The target was MC120L, a protein from Molluscipoxvirus, possibly represented here by just one domain. Its site combined an arginine-rich helix with nearby loop residues, and the binder was an antibody Fv.

Target sequence: MFVADNTLLLLPRGTPWPSGLTAGGRVLTPFNARAYVHVAHTDEPFDVDERVPAVCMVNPTYEQLLRTCVFLRRRRWGGELRLLLERRRDAQPFCG

Starting design: VH: EVQLQESGPSLVKPSQTLSLTCSVTGDSVNGDEWSWIRKFPGNKLEYMGYIDNEDYIFYHPSLKSRISITRDTSKNQYYLQLNSVTTEDTATYYCARDGVFYWGQGTSVTVSS VL: DIVLTQSPATLSVTPGDSVSLSCRASQSVLKRLHWYQQKSHESPRLLIKYAKELASGIPSRFSGSGSGTDFTLSINSVETEDFGMYFCQQDYDLPDTFGGGTKLEIK

Structure prediction before any mutation:
Amino acid sequence: MFVADNTLLLLPRGTPWPSGLTAGGRVLTPFNARAYVHVAHTDEPFDVDERVPAVCMVNPTYEQLLRTCVFLRRRRWGGELRLLLERRRDAQPFCG
Amino acid sequence: EVQLQESGPSLVKPSQTLSLTCSVTGDSVNGDEWSWIRKFPGNKLEYMGYIDNEDYIFYHPSLKSRISITRDTSKNQYYLQLNSVTTEDTATYYCARDGVFYWGQGTSVTVSS
Amino acid sequence: DIVLTQSPATLSVTPGDSVSLSCRASQSVLKRLHWYQQKSHESPRLLIKYAKELASGIPSRFSGSGSGTDFTLSINSVETEDFGMYFCQQDYDLPDTFGGGTKLEIK
Repeated sequence: MFVADNTLLLLPRGTPWPSGLTAGGRVLTPFNARAYVHVAHTDEPFDVDERVPAVCMVNPTYEQLLRTCVFLRRRRWGGELRLLLERRRDAQPFCG
Repeated sequence: EVQLQESGPSLVKPSQTLSLTCSVTGDSVNGDEWSWIRKFPGNKLEYMGYIDNEDYIFYHPSLKSRISITRDTSKNQYYLQLNSVTTEDTATYYCARDGVFYWGQGTSVTVSS
Repeated sequence: DIVLTQSPATLSVTPGDSVSLSCRASQSVLKRLHWYQQKSHESPRLLIKYAKELASGIPSRFSGSGSGTDFTLSINSVETEDFGMYFCQQDYDLPDTFGGGTKLEIK
């Protein structure tokens, strides 16, 4: 999967780095990614403006996806929202 | 300059529907985000919801079964309906544009028998 | 919902004093914290948007600072027209929420 430079990559907690993700002509690793993209956890505070051409969410929950869509829409952000869906190994219910 | 003016009844009986109109002058209701807010006795503010220029809507979860926000671009107006009111809906009601940046004059609504 | 806690509830001052009003958010709202003034029998008036941007037509004695969870509205040399209610509002996450307000009154 290819993403533009300055993409905001939103990752779930406690899962391996996604495979096959490239930016700037390079395969992204935890060590090189911040030279090409912004990296945050899906539930951490993040910001977007005209300099962010895309947001890529990795394996979001349905609630995370909905909240992010509303968040981006209300900011009138005009970039591309992309999903990277990898096969899920488990599902965990959350309290509170 | 854009001006907002709320209008509607000042007294509504319990179980009835509260209907308010926000009239906009100096701009179009095709603007940004158009919100309804209410201020309760005791000065607590509650964001009720919005409608935007693409008819995207948000309603506060506590109100979503009773609330309707609509607009009419030909009249530069947008509307609030709140069904099945109780005395707890007594408040001053405001419309606002650009989210909650620019507020109307406010209209006082009392719900009583 | 994001809770905004304002302090103090009331602030009594003499014209010419400089004051600071606090707004604390229960979670980060980044810079999406806005300040309003509401005088008796008037509608709210936007003072500061996005934590620190002075709204159009607002005197430069007003300023805002902070980000994340801790925000401050400052008034340098309070004037008689400044007395009234001040509240903060966040639009980072729906629903929008408001602080309980700080009343600025003459000593």

All structures and outcomes below were computed, and none was tested in the laboratory. Numbering is sequential along each chain, without an antibody scheme, and binder residues are labelled heavy or light.

The target's helix presented Val70, Phe71, Arg73, Arg74 and Arg75, while its loops supplied Pro45, Phe46, Asp47, Val48 and Arg76. At the start, heavy Asp52 and Glu54 formed salt bridges with target Arg73, and heavy Glu33 and light Asp96 did so with target Arg74. Each mutant was built on, and compared with, the best design so far, called the reference.

The first mutant, with tyrosine in place of light Asp93 and phenylalanine in place of light Leu94, ranked worse. In CDR-L3, the aspartate had only grazed target Arg67, while the leucine had rested against target Arg74. The rings may have been too bulky, but the mutant could not be placed reliably on the target.

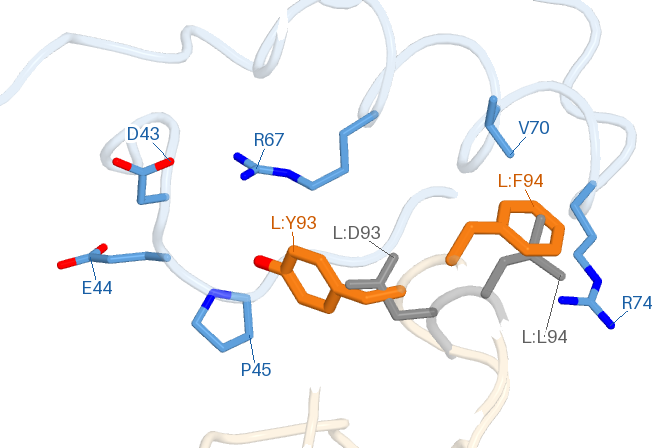
Tyrosine in place of light Asp93 and phenylalanine in place of light Leu94, with old side chains gray, new ones orange, and target residues including Arg67 and Arg74 blue. Here and below, any dashes link polar atoms that lie close in one sampled model; the text follows the consensus of the predictions, so the two can differ.

Histidine in place of heavy Asp52, with glutamate in place of light Asp96, underperformed in silico. The aspartates had paired with target Arg73 and Arg74, respectively. Losing one charge and moving the other outward may have disturbed that pairing, although the new geometry was uncertain.

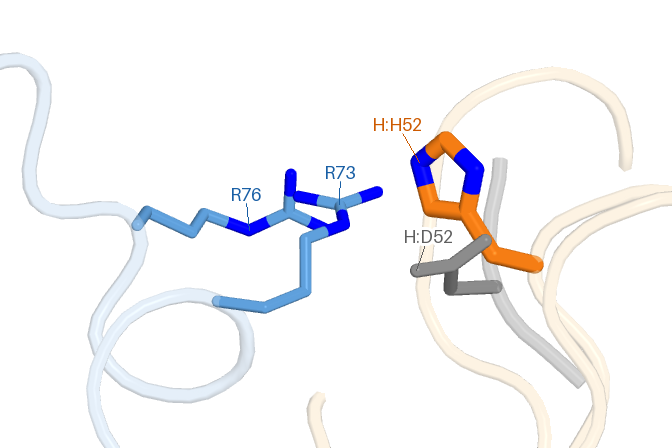
Histidine in place of heavy Asp52, overlaid on the earlier pose near target Arg73 and Arg76.

Isoleucine in place of light Ser28 and serine in place of light Asp91 left the ranking about level. Isoleucine lay against target Pro45 as its predecessor had, and the new serine only brushed target Arg74 and Arg75. Light Arg32 gained contact with target Asp47, but the mutant was not kept.

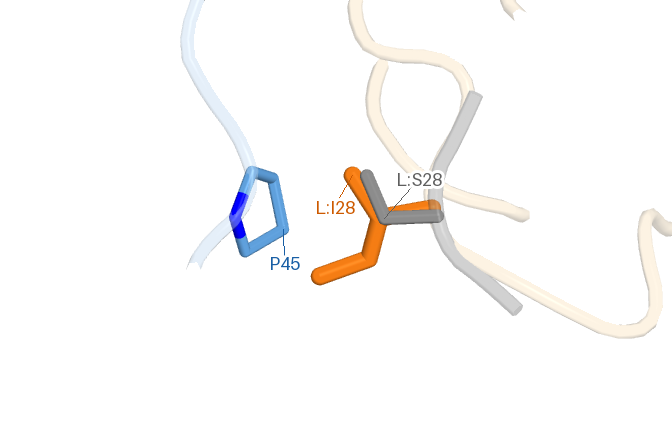
Isoleucine in place of light Ser28, beside target Pro45.

With phenylalanine in place of light Asp91 and aspartate in place of light Tyr92, the Fv was predicted to bind worse. The tyrosine had leaned on target Phe71 and made a backbone hydrogen bond to target Arg75. No dependable pose emerged, but aspartate would plausibly be a poor partner for a phenyl ring.

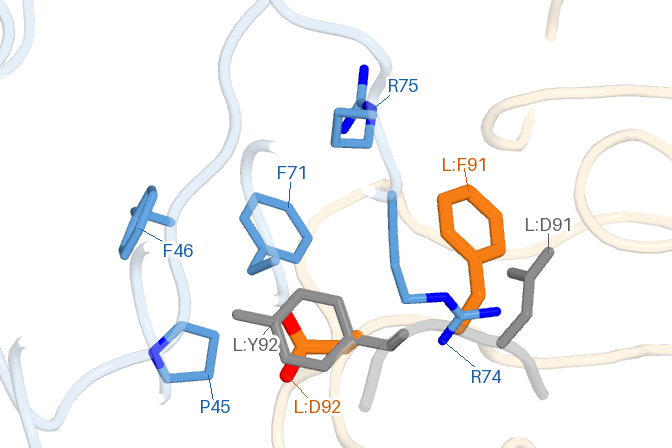
Phenylalanine in place of light Asp91 and aspartate in place of light Tyr92, near target Phe71, Arg74 and Arg75.

Tyrosine in place of heavy Asp32 and phenylalanine in place of heavy Tyr56 roughly tied with the reference and were set aside. Heavy position 32 kept its hydrogen bond to target Arg76, understandably for a bond made through the backbone. Phenylalanine preserved the packing against target Arg73, which heavy Glu54 now joined.

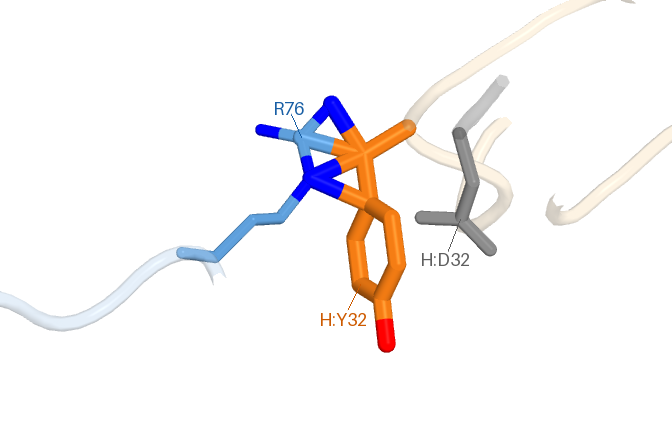
Tyrosine in place of heavy Asp32, beside target Arg76.

A mutant with asparagine in place of heavy Glu33, arginine in place of light Leu30 and tyrosine in place of light Leu94 was inferior by the score. The glutamate had formed a salt bridge with target Arg74, and light Leu30 had covered target Pro45, Phe46 and Asp47. Removing an acid and adding a base may have suited this positive site poorly, though no trustworthy structure showed it.

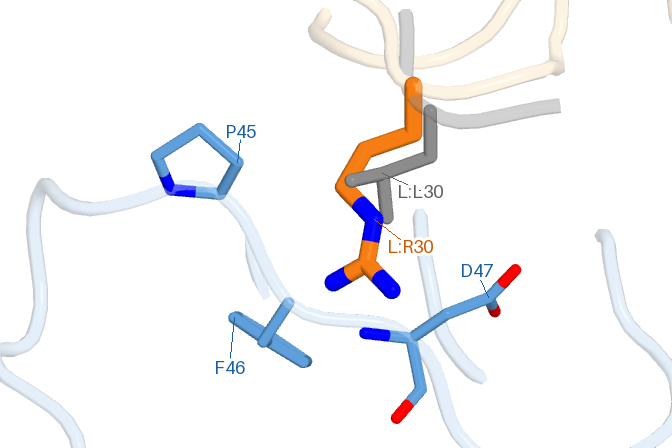
Arginine in place of light Leu30, near target Pro45, Phe46 and Asp47.

Tyrosine in place of heavy Asn53, aspartate in place of heavy Glu54 and glutamate in place of light Leu94 together ranked about the same. The tyrosine reached target Arg76, and the shorter acid still paired with target Arg73, which gained a hydrogen bond from heavy Tyr50. However, light position 94 and heavy Glu33 lost their packing against target Arg74. Gains and losses may have cancelled, and the starting design remained the reference.

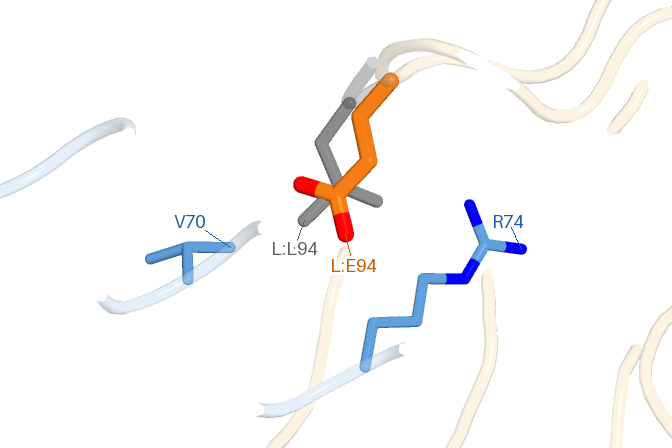
Glutamate in place of light Leu94, near target Val70 and Arg74.

Asparagine in place of heavy Asp32, histidine in place of heavy Tyr56 and methionine in place of light Leu30 outperformed the reference in silico. The histidine stayed against target Arg73, and the methionine covered target Pro45 and Phe46, leaving Asp47 to light Arg32. Yet the asparagine scarcely reached target Arg76, and heavy Asp52 and Glu54 lost their salt bridges to target Arg73. These contacts did not explain the gain. All three substitutions were carried forward.

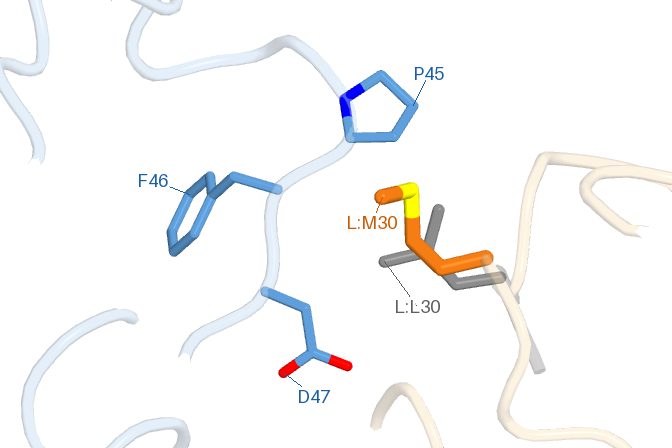
Methionine in place of light Leu30, near target Pro45, Phe46 and Asp47.

On this new reference, histidine in place of light Arg32 and lysine in place of light Tyr92 ranked far worse. The arginine had formed a salt bridge with target Asp47. The tyrosine had nestled against target Phe46 and Phe71 and hydrogen-bonded to the Phe46 backbone. Either loss could have mattered, and the mutant's placement was unresolved.

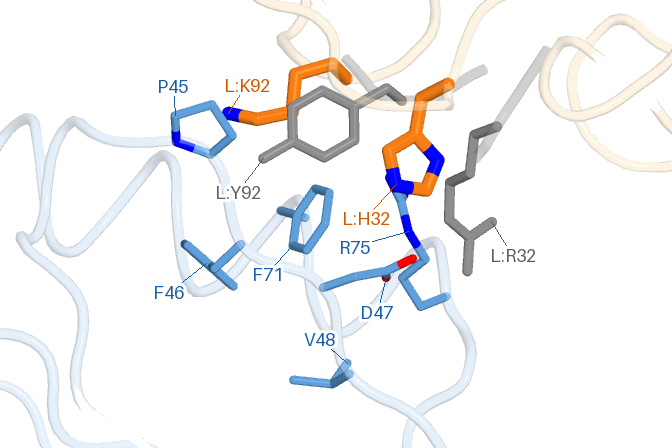
Histidine in place of light Arg32 and lysine in place of light Tyr92, near target Phe46, Asp47, Phe71 and Arg75.

Tryptophan in place of heavy Tyr50, with valine in place of light Tyr92, was predicted to bind much worse. Heavy Tyr50, in CDR-H2, had only skimmed target Arg74. Valine probably could not span target Phe46 and Phe71 as a ring did, but there was no reliable pose, and the two effects could not be separated.

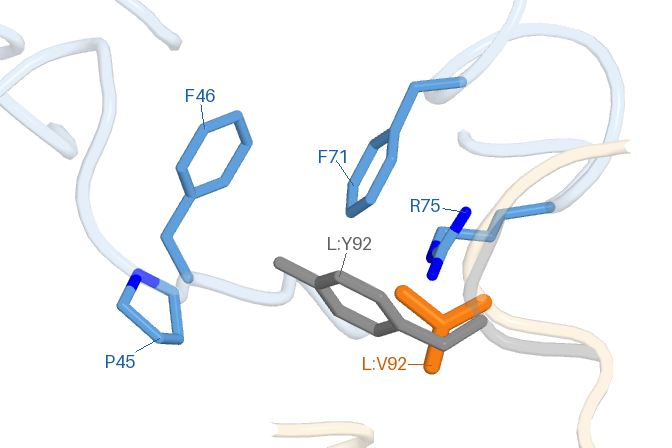
Valine in place of light Tyr92, overlaid on the earlier pose near target Phe46 and Phe71.

Valine in place of heavy Tyr50, made alone, was far inferior by the score. The tyrosine's slight contact with target Arg74 did not account for so large a drop, and no convincing complex was modelled. Perhaps the residue supported the surrounding binding loops.

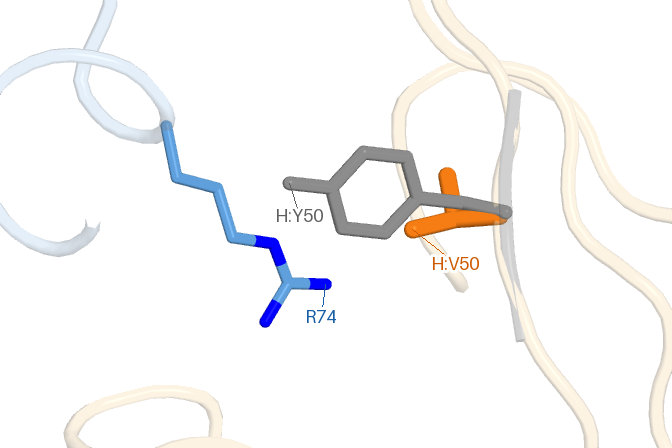
Valine in place of heavy Tyr50, overlaid on the earlier pose near target Arg74.

Aspartate in place of light Leu94 underperformed heavily in silico. Leucine had lain against target Arg74, whose side chain offers a nonpolar stem as well as a charged tip. The pose was uncertain, but aspartate may have been too short and polar to serve. Charge alone seemed an unlikely cause, since the longer glutamate had been tolerated here alongside other substitutions.

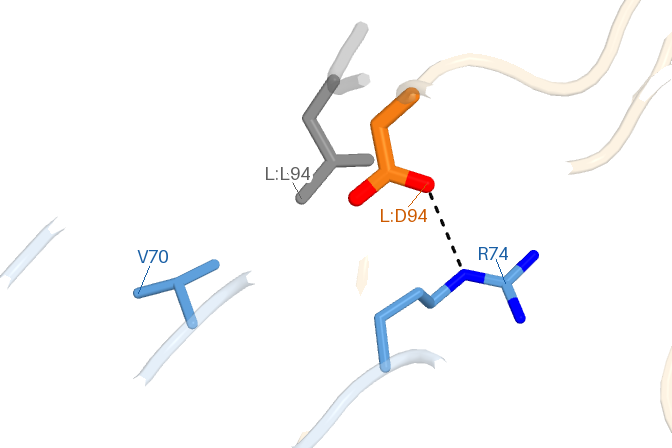
Aspartate in place of light Leu94, near target Val70 and Arg74.

Threonine in place of heavy Asn30 made no clear difference to the ranking and was not retained. Neither residue engaged the target steadily from this CDR-H1 position. Elsewhere, light Met30 gained contact with target Asp47, while heavy Asn53 lost a hydrogen bond to target Arg76.

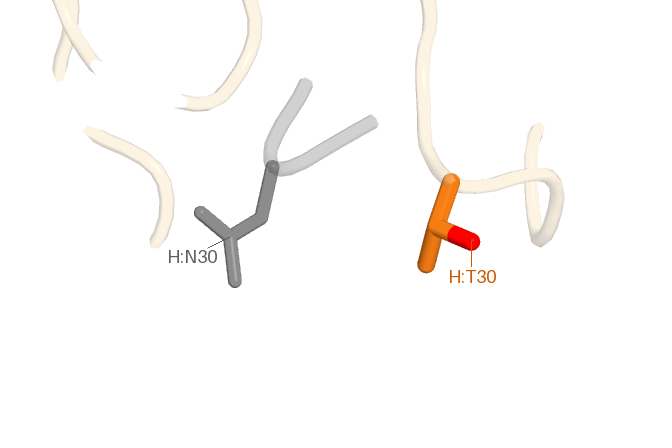
Threonine in place of heavy Asn30, with the old binder overlaid on the new pose and no target residue near enough to draw.

Aspartate in place of heavy Tyr50, phenylalanine in place of light Tyr92 and tyrosine in place of light Leu94 ranked much worse. Phenylalanine kept the ring but lacked the hydroxyl that probably bonded to the backbone of target Phe46. The other substitutions altered the surroundings of target Arg74. The complex was poorly defined, and no single cause could be assigned.

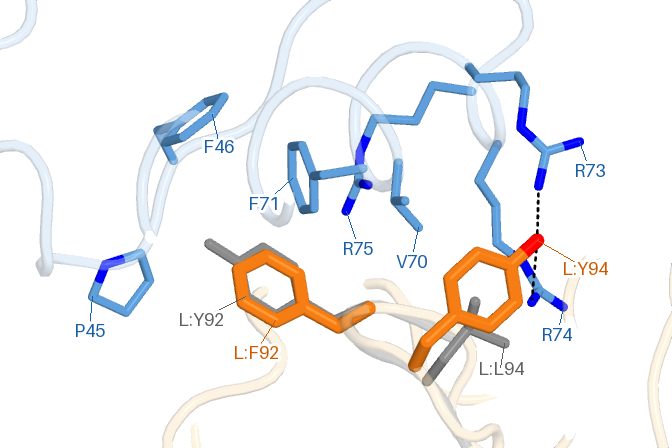
Phenylalanine in place of light Tyr92 and tyrosine in place of light Leu94, near target Phe46, Phe71 and Arg74.

The mutant with phenylalanine in place of heavy Tyr50 and proline in place of heavy Asn53 was predicted to bind far worse. The asparagine had hydrogen-bonded to target Arg76, which proline's side chain could not do. Proline might also have distorted CDR-H2, or the missing tyrosine hydroxyl might have mattered. No settled pose was available to suggest which.

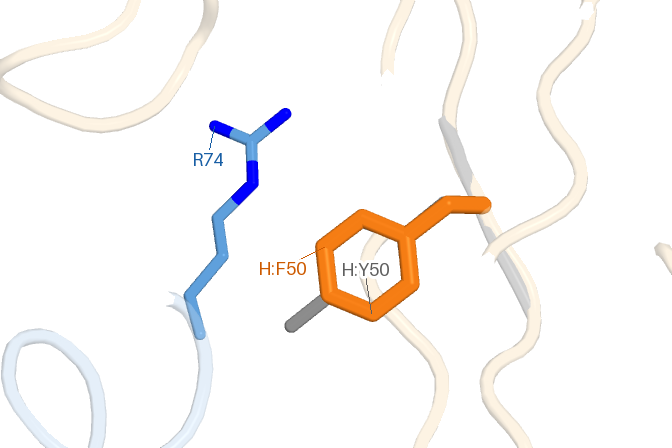
Phenylalanine in place of heavy Tyr50, overlaid on the earlier pose near target Arg74.

Aspartate in place of heavy Asn53, with glutamate in place of light Asp93, was superior by the score. The hydrogen bond to target Arg76 became a salt bridge, as a charged side chain replaced a neutral one of nearly the same shape. Light position 93 had no steady target contact before or after. The bridge was a plausible explanation, although neither substitution was tested alone, and both entered the reference.

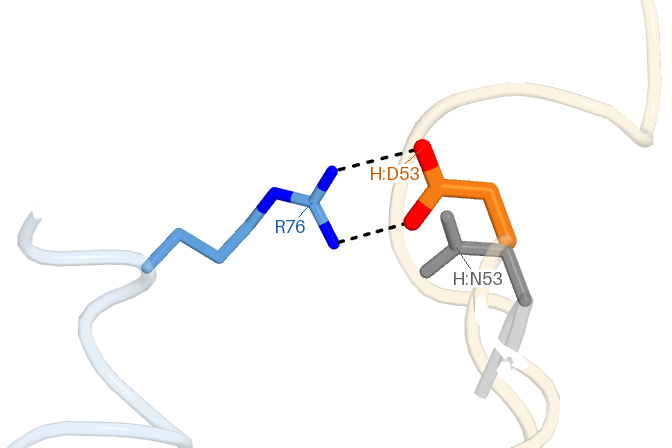
Aspartate in place of heavy Asn53, beside target Arg76.

Tyrosine in place of light Arg32 was predicted to bind better and was kept. This CDR-L1 arginine had paired with target Asp47 but sat close to the likewise positive target Arg75. Tyrosine hydrogen-bonded to Asp47 and packed against it, Phe71 and Arg75. Light Asp91 gained a salt bridge and a backbone hydrogen bond to target Arg75, and heavy Asn32 gained a backbone hydrogen bond to target Arg76. Meanwhile, light Tyr92 lost its bond to target Arg75, and heavy Glu33 its packing against target Arg74. Relief of repulsion and added aromatic contact probably outweighed the losses.

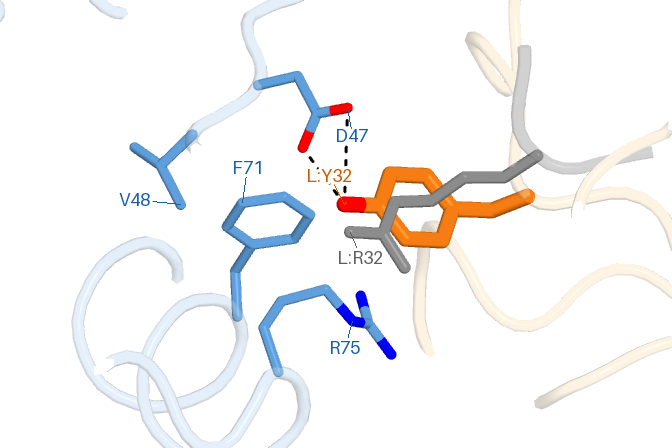
Tyrosine in place of light Arg32, near target Asp47, Val48, Phe71 and Arg75.

This mutant was the best overall and ranked far better than the start, with a moderately confident predicted interface. It carried the new residues heavy Asn32, Asp53 and His56, and light Met30, Tyr32 and Glu93.

Final design: VH: EVQLQESGPSLVKPSQTLSLTCSVTGDSVNGNEWSWIRKFPGNKLEYMGYIDDEDHIFYHPSLKSRISITRDTSKNQYYLQLNSVTTEDTATYYCARDGVFYWGQGTSVTVSS VL: DIVLTQSPATLSVTPGDSVSLSCRASQSVMKYLHWYQQKSHESPRLLIKYAKELASGIPSRFSGSGSGTDFTLSINSVETEDFGMYFCQQDYELPDTFGGGTKLEIK

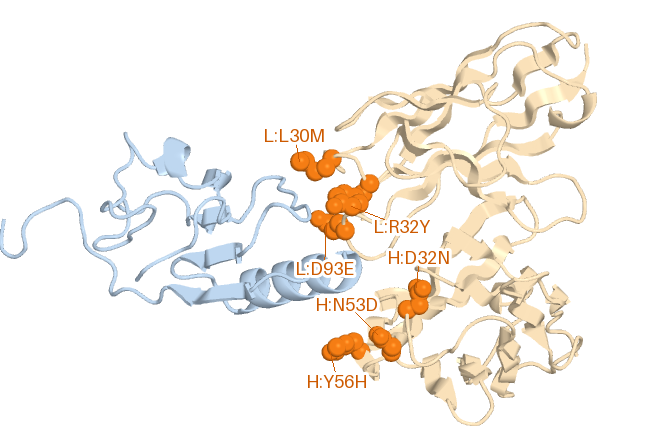
The final complex, with the target pale blue, the binder pale orange, and side chains that differ from the start as orange spheres.

Overall, the predictions favored acids placed to meet the target's arginines: heavy Glu33 and light Asp96 at Arg74, light Asp91 at Arg75, and heavy Asp53 at Arg76. Target Arg73 accepted a ring at heavy position 56, finally histidine, and its salt bridges appeared dispensable. Around target Phe71, the predictions favored tyrosines at light positions 32 and 92, able both to pack and to hydrogen-bond to the neighboring target loop. They also favored nonpolar contact from light Met30 at target Pro45 and Phe46, and from light Leu94 and heavy Tyr50 at target Arg74.

The clearest things to avoid were valine at heavy position 50, aspartate at light position 94, and arginine at light position 32, beside target Arg75. Every replacement of heavy Tyr50 or light Tyr92, and every ring at light position 94, was also disfavored, although most of that evidence came from combined substitutions.